The starting design is a 72-residue helical minibinder set against a DUF1801 domain-containing protein from Gordonia sp. X0973.

Target: MAKTRPTGESVTDFIASIANARRRADTSTAVEMFRSVTGARPEMWGPSIIGFGRNPYTTADGAEHDWFTVGLSPRRQALTLYGISEAAHADLLDRLGPHTTGKGCLYVKNLADVDEEVLRRLVEISWRENDDAATTT

Starting design: DMSLEEKKKELKEMLKEGFEEYGKKFTKEDEKLIDEAKNEKELYKVMEKILSKMSDPEYQVLMQEAMDIIEN

Folding the sequences together gives this model.
């Protein structure tokens, strides 16, 4: 069975369970930022991803899969920010502060080291470009 | 805690299942890259290379599962 699905588990309880105080605080701050930018309710996906919105995808074999539009997960190495288009927004990424990237995602070790307004802008652009659910329109 | 070799075994099993689910081929070359990794840092780099062929959401799903294994 696919491991990463909406679980119905409490986001508040998950955040409270994060042992590292800095990672817990950064996760809480990022959730509030994502909620503010998206207007969407945060949901747990699998054991550790907090997702916003719905953006299903189709794989090459034609199968359809549920996914979120943007999301985040506190990992050991970094706070992972999903759904952020790194290739299309290089200028904003250059101004963000310390980060690394994966495919459609950012890895940030400490939110205090990045520019909050640049990050908020990246989330806003990513939400608008990738949200085909149109739940608010 | 898992040893490096146990992590490699679990990664290969997870990737074989994931690649099959997504209609992609997990090759002998991919397996060799995992086998040759000498530590967790190299495993992260190998996962980035192996998963480069995935679409963005496929990458995100499989990479977070790989991180669960590596961080175990």
């Amino acid at each position: 069975m696919a491991k990463t699905r909406p679980t119905g588990e409490s986001v508040t309880d998950f955040i409270a369970s994060i042992a590292n105080a800095r990672r817990r605080a950064d996760t809480s701050t990022a959730v509030e930022m994502f909620r503010s930018v998206t207007g969407a309710r945060p949901e747990m996906w699998g054991p550790s991803i907090i997702g916003f919105g719905r953006n299903p995808y189709t794989t090459a074999d034609g199968a359809e899969h549920d996914w979120f539009t943007v999301g985040l997960s506190p990992r050991r190495q970094a706070l992972t920010l999903y759904g952020i288009s790194e290739a299309a927004h290089a200028d904003l990424l250059d101004r963000l502060g310390p980060h690394t990237t994966g495919k459609g995602c950012l890895y940030v070790k400490n939110l205090a080291d990045v520019d909050e307004e640049v990050l908020r802008r990246l989330v806003e652009i990513s939400w608008r470009e990738n949200d085909d659910a149109a739940t608010t329109t | 805690d898992m040893s490096l070799e146990e992590k490699k075994k679990e990664l290969k099993e997870m990737l074989k299942e994931g690649f099959e689910e997504y209609g992609k081929k997990f090759t002998k070359e991919d397996e060799k890259l995992i086998d040759e990794a000498k530590n967790e840092k190299e495993l992260y780099k190998v996962m980035e290379k192996i998963l480069s062929k995935m679409s963005d959401p496929e990458y995100q799903v499989l990479m977070q599962e790989a991180m669960d294994i590596i961080e175990n």

Binder helix 4 supplies most of the interface, running from the target's Y57, W67 and K103 past Y82 and Y107 to R75 and R76. Helix 1 reaches the target's Y57 and T59, and helix 3 its R76, Q77 and K103. All structures and outcomes here are computed, and no statement about binding has been tested by experiment.

Each step mutates the parent, the best design so far. Mutated residues belong to the binder, and the residues they touch belong to the target.

Step 1. M14 in helix 1 has no lasting contact, while P57 in helix 4 rests against Y57 and W67. What does M14Q/P57I do?

Prediction: Computed affinity rises sharply, and this becomes the parent. Q14 hydrogen-bonds to the M1 backbone, I57 keeps both aromatic neighbors, and binder E21 gains bonds to the target's K3 and A60. Either mutation could be responsible.

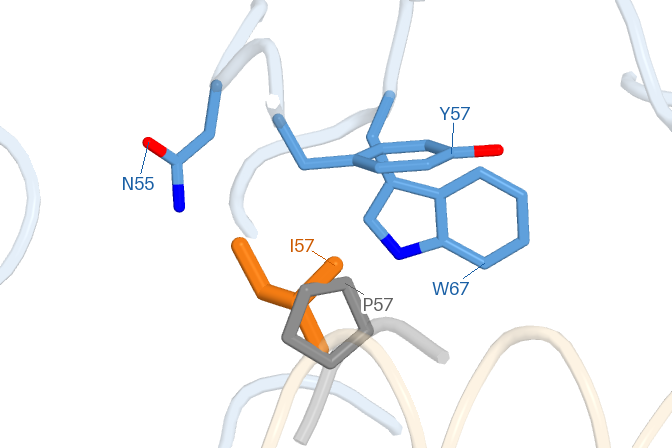
P57I beside the target's N55, Y57 and W67, with the old side chain gray, the new one orange and target residues blue. In every panel, a dashed line is a polar contact in that particular model; the text follows the consensus of the predictions, so the two can differ.

Step 2. L51 in helix 3 only grazes K103. How does L51K fare?

Prediction: It ranks far lower, with no reliable placement on the target. A positive charge near K103 may be repelled, or the binder may need a hydrophobic residue here for its own fold.

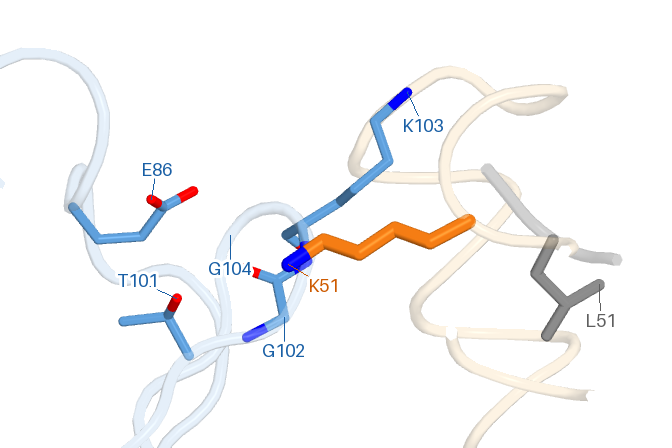
L51K, laid onto the parent's pose, near the target's E86 and T101 to G104.

Step 3. Y22 in helix 1 lies against Y57 and T59, Y44 in helix 3 against Q77, and M67 in helix 4 against R75 and Y107. What follows from Y22F/Y44F/M67E?

Prediction: The predicted effect is positive, and all three are kept. F22 holds the same partners, F44 meets Y107, and E67 forms a salt bridge with R75 and a hydrogen bond to Y82. Pairing an acid with arginine is a plausible gain, though it is not tested alone.

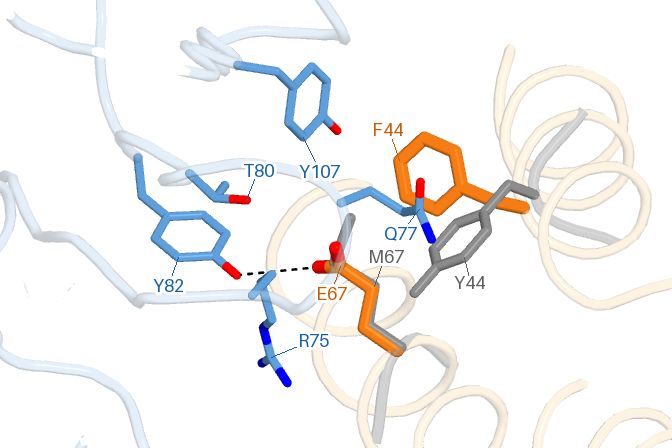
M67E and Y44F with the target's R75, Q77, T80, Y82 and Y107.

Step 4. E48 in helix 3 skims T101 and Y107. What happens with E48I?

Prediction: The variant is predicted to bind more tightly and becomes the parent. I48 settles against Y107, as does binder Y59. A hydrophobic side chain probably suits this aromatic surface better than a carboxylate does.

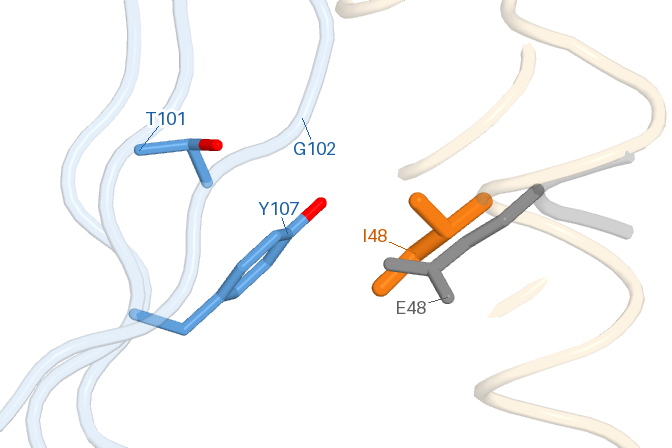
E48I with the target's T101, G102 and Y107.

Step 5. I48 now covers Y107, and E71 in helix 4 lies along R75 and R76, with backbone hydrogen bonding to the latter. What is the effect of I48M/E71D?

Prediction: Computed affinity is about the same, so the parent stays. M48 still touches Y107, and D71 adds a salt bridge to R75. Both seem tolerated, although opposing effects could cancel.

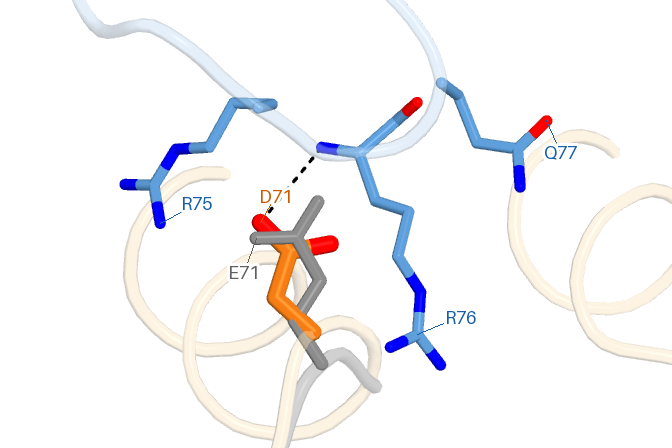
E71D with the target's R75, R76 and Q77.

Step 6. Binder Y59 in helix 4 touches G102, K103, C105 and Y107, and hydrogen-bonds to Y107. How does Y59L compare?

Prediction: Predicted affinity falls steeply. L59 retains only K103 and C105. The lost contacts may matter, but leucine's branched shape could also fit poorly here.

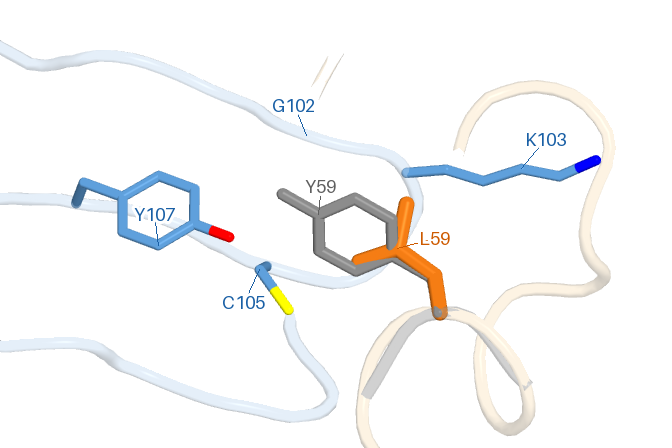
Y59L with the target's G102, K103, C105 and Y107.

Step 7. Y59 and E71 sit as before. Q64 in helix 4 hydrogen-bonds to T4 and touches I49, W67 and Y82. What does Y59A/Q64A/E71D do?

Prediction: The combination is computed to be favorable and is carried forward. A59 touches only K103, A64 keeps Y82 and a backbone bond to R75, and D71 forms a salt bridge with R75. Binder M63 now reaches Y107. Smaller side chains may let the helix seat better, though no mutation is isolated. Tyrosine is dispensable in this setting, so lost contacts alone may not explain step 6.

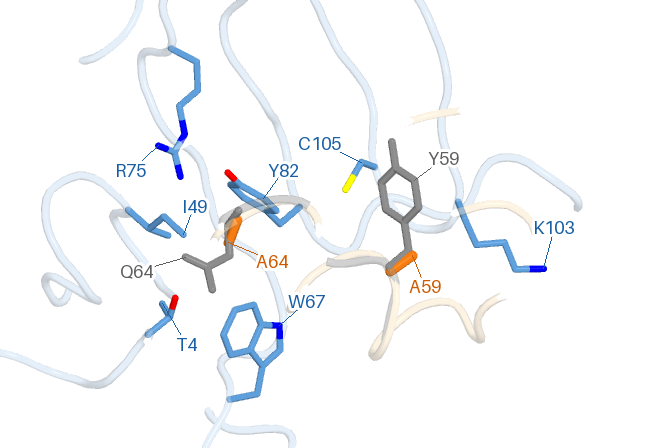
Q64A and Y59A among the target's T4, I49, W67, R75, Y82, K103 and C105.

Step 8. In helix 4, I57 and V61 both contact Y57 and W67, while Q60 hydrogen-bonds to W67 and the G83 backbone. What comes of I57V/Q60L/V61I?

Prediction: The design ranks lower. V57 keeps only Y57, I61 keeps both rings, and L60 touches W67 and Y82 without hydrogen bonds. Binder D71 also loses its salt bridge. The fit around W67 may be disturbed, but the cause cannot be assigned to one mutation.

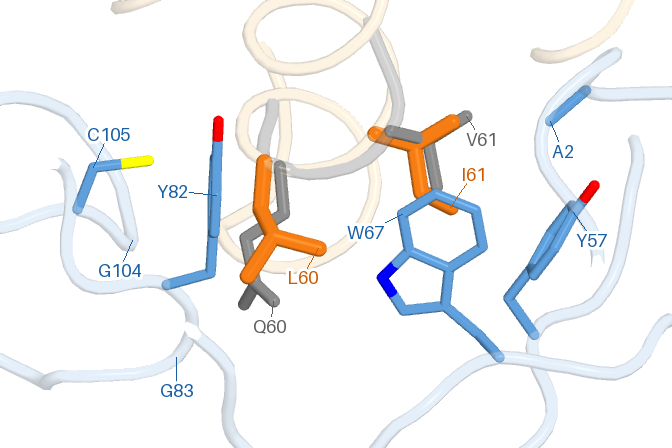
Q60L and V61I near the target's Y57, W67, Y82, G83 and G104.

Step 9. E65 in helix 4 leans on K3. What does E65M change?

Prediction: The predicted effect is negligible, and the parent stays. M65 touches M1 instead, and binder Q14 switches from K3 to the A2 backbone. Contacts with the target's N-terminus appear interchangeable.

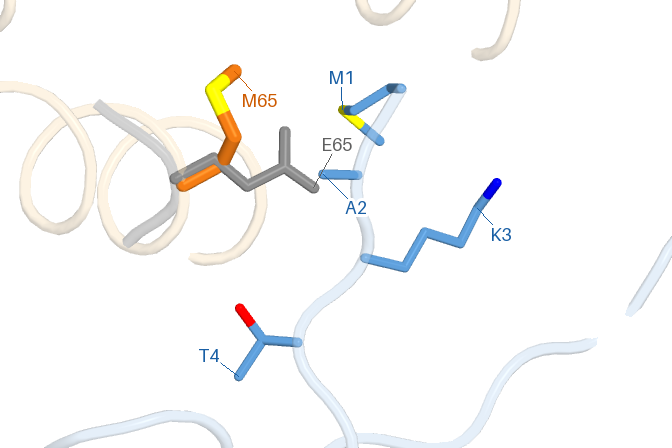
E65M beside the target's M1, A2, K3 and T4.

Step 10. E40 in helix 3 forms a salt bridge with R76, and A59 touches K103. How does E40R/A59R fare?

Prediction: The pair is computed to be strongly unfavorable, and no dependable complex emerges. Each arginine would face a positive target residue, so repulsion is a likely cause. Crowding at position 59 could contribute.

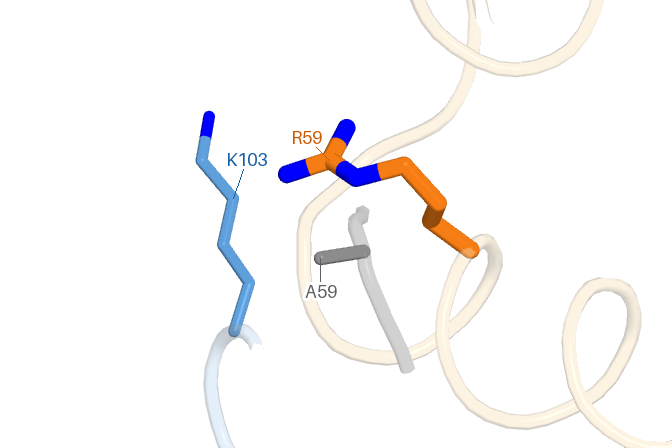
A59R with the target's K103.

Step 11. F22 lies against Y57 and T59, while D71 pairs with R75 and hydrogen-bonds to the R76 backbone. What follows from F22L/D71P?

Prediction: The variant is predicted to bind far more weakly. L22 keeps Y57 but trades T59 for M1, and P71 hardly reaches R76. Losing either the ring or the acid could be costly, and proline may also distort the helix end.

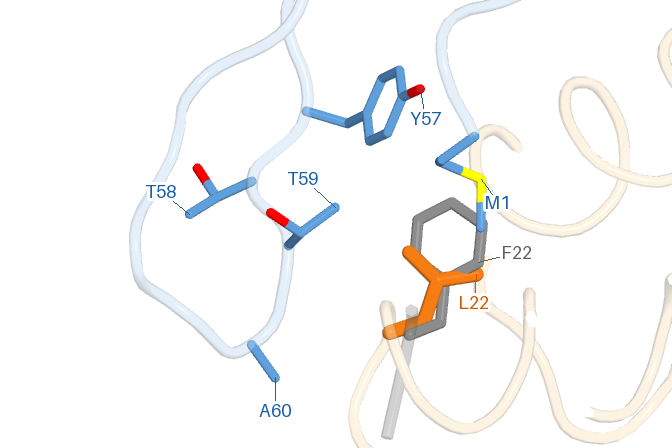
F22L with the target's M1 and Y57 to A60.

Step 12. K41 in helix 3 sits near the like-charged K109. In helix 4, D56 pairs with K103, while E67 pairs with R75 and hydrogen-bonds to T80 and Y82. What does K41R/D56A/E67P do?

Prediction: The predicted effect is strongly negative. R41 and P67 make no lasting contact, and A56 only brushes its surroundings. E67P is a natural suspect, since it removes a polar network and puts proline inside the main binding helix, but it is not isolated.

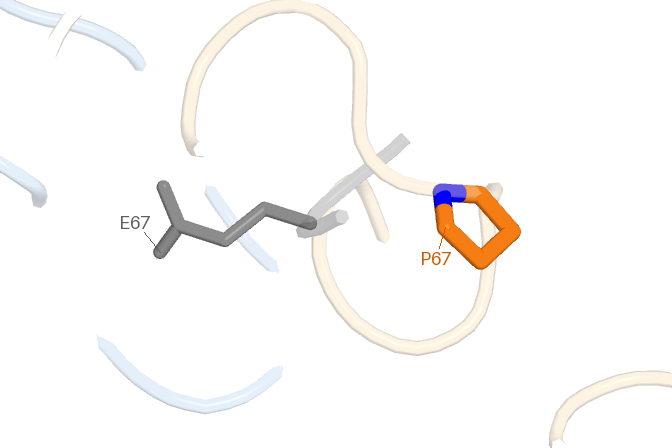
E67P, with the parent laid onto the new pose and no target residue near enough to draw.

Step 13. L51 grazes K103, A59 rests on it, and E65 touches K3. What happens with L51E/A59D/E65D?

Prediction: The design ranks far lower and has no credible bound position. Acids near lysines might seem complementary, but burying charge is costly. Since both charges at position 51 accompany large losses, a need for hydrophobicity there fits better than simple repulsion. D59 or D65 may also contribute.

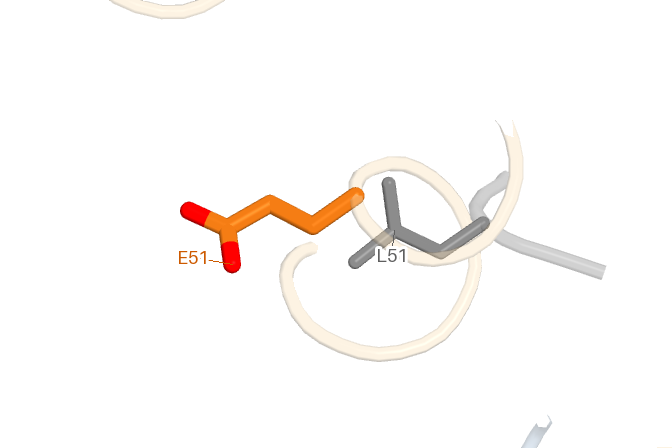
L51E, laid onto the parent's pose, with no target residue near enough to draw.

Step 14. L51 and, in helix 4, I70 lightly touch K103 and R76 respectively, while I57 contacts N55, Y57 and W67. How does L51I/I57A/I70L compare?

Prediction: Computed affinity holds about level, and the parent stays. I51 and L70 remain marginal, and A57 merely skims Y57. Position 51 accepts another hydrophobic residue here. The isoleucine contacts at 57 seem dispensable, which cautions against crediting P57I alone for step 1.

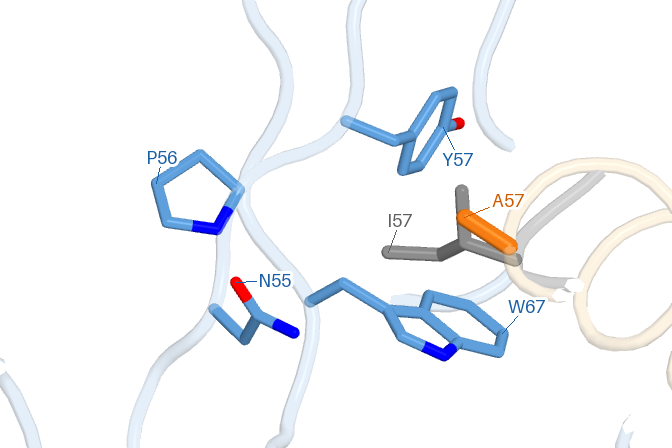
I57A with the target's N55, P56, Y57 and W67.

Step 15. E21 in helix 1 bonds to A60 backbone to backbone. Q60 hydrogen-bonds to W67 and G83 and touches Y82 and G104. What is the effect of E21K/Q60I?

Prediction: It ranks about the same and is not kept. K21 preserves the backbone bond, which needs no particular side chain. I60 touches W67, Y82 and G104 without hydrogen bonds, so the loss of those bonds is unlikely to be the whole explanation for step 8.

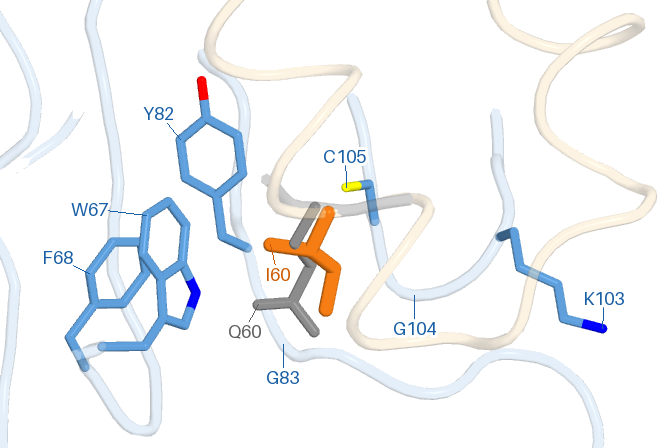
Q60I among the target's W67, F68, Y82, G83 and K103 to C105.

Step 16. D56 forms a salt bridge with K103 and lies against G104. What does D56S do?

Prediction: Predicted affinity is essentially unchanged, so D56 stays. S56 hardly contacts either residue, while binder M54 regains a backbone bond to K103. The salt bridge seems expendable, which points toward the other mutations in step 12.

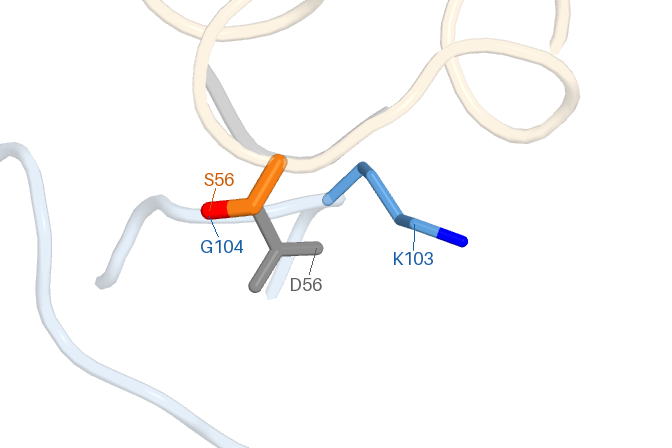
D56S with the target's K103 and G104.

Step 17. F22 contacts Y57 and T59, F44 contacts Q77 and Y107, and I57 contacts N55, Y57 and W67. What comes of F22L/F44K/I57P?

Prediction: Computed affinity falls a long way, and the binder sits differently. L22 and K44 lose hold of the target, while P57 still touches Y57 and W67. Removing both aromatic side chains may loosen helices 1 and 3, though restoring proline could also play a part.

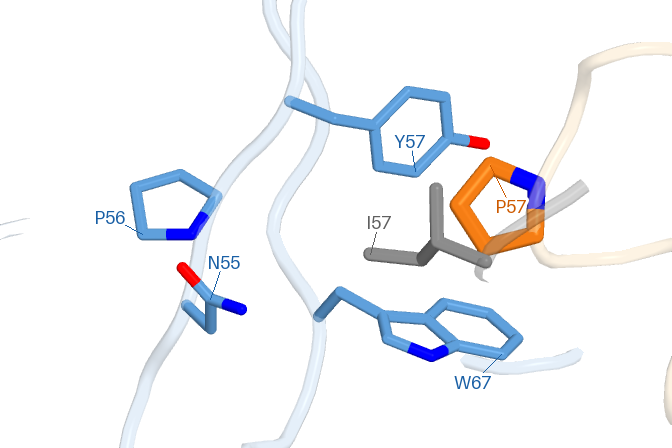
I57P with the target's N55, P56, Y57 and W67.

Step 18. I48 lies against Y107, and D68 in helix 4 touches P47 and pairs with R75. How does I48H/D68Y fare?

Prediction: The variant is predicted to bind much more weakly. H48 touches G102 and hydrogen-bonds to Y107, while Y68 keeps P47 but has no salt bridge. Binder M63 also leaves Y107. The lost acid or the more polar residue at 48 may outweigh the new contacts.

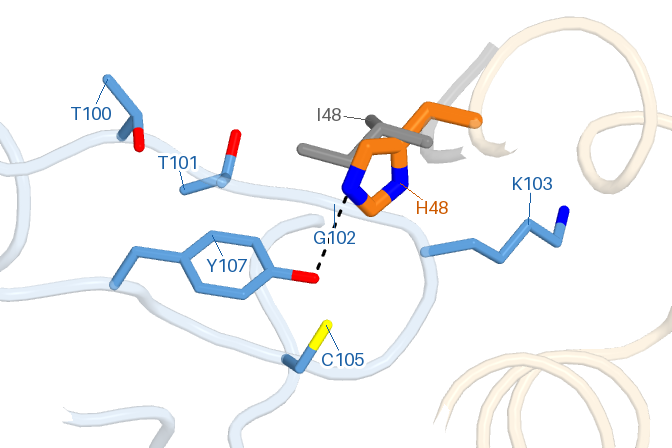
I48H with the target's T100 to K103, C105 and Y107.

Step 19. Q14 hydrogen-bonds to K3, I48 touches Y107, and E67 engages R75, T80 and Y82. What follows from Q14D/I48L/E67R?

Prediction: The set is computed to be highly unfavorable, and the binder moves on the target. D14 and L48 have no lasting partners, R67 lies against Y107, and binder E40 loses its bridge to R76. Reversing the charge beside R75 is a likely cause, though the other mutations cannot be excluded.

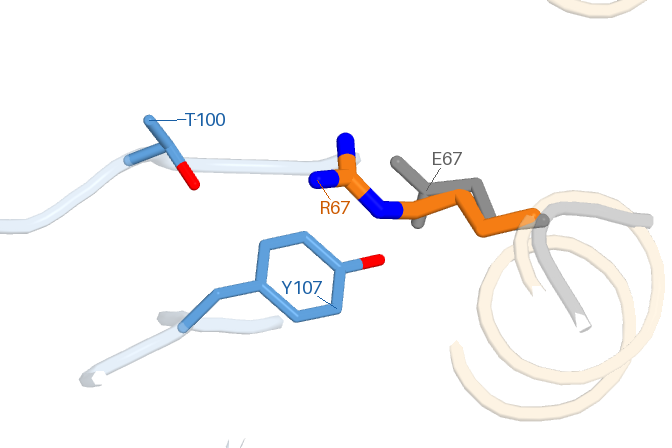
E67R, with the parent laid onto the new pose, near the target's T100 and Y107.

The best design overall comes from step 7 and carries M14Q/Y22F/Y44F/E48I/P57I/Y59A/Q64A/M67E/E71D. It ranks far higher than the start, and its predicted interface is confident.

Final design: DMSLEEKKKELKEQLKEGFEEFGKKFTKEDEKLIDEAKNEKELFKVMIKILSKMSDIEAQVLMAEAEDIIDN

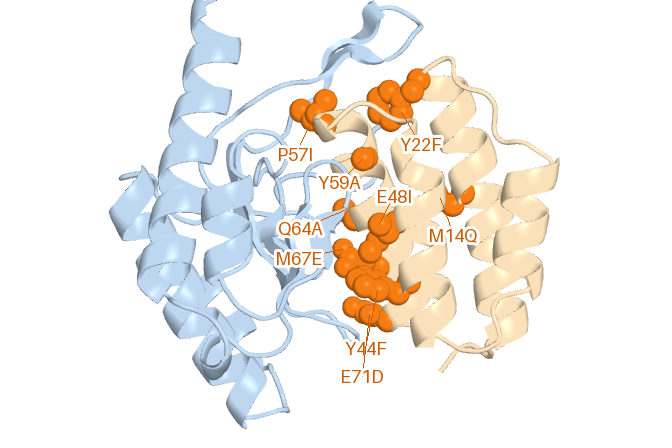
The whole final complex, with the target pale blue, the binder pale orange and side chains that differ from the start as orange spheres.

For this target, the predictions favor acids facing R75 and R76, at binder positions 40, 67, 68 and 71, with glutamate at 67 also reaching the target's T80 and Y82. They favor hydrophobic cover for the target's Y107, from phenylalanine at 44, isoleucine or methionine at 48, and methionine at 63. Phenylalanine at 22 and valine at 61 meet the target's Y57 region. Position 51 appears to need a hydrophobic residue despite its slight contact, and alanines at 59 and 64 work in combination with D71. Binder positions 21, 56, 57, 60, 65 and 70 accept at least some substitutions.

The predictions argue against a charge at 51 or 59, leucine at 59, positive residues facing the target's arginines, proline at 67 or 71, and removing the rings at 22 and 44. Only L51K and Y59L among these are tested alone, so the other warnings are inferences from combined mutations.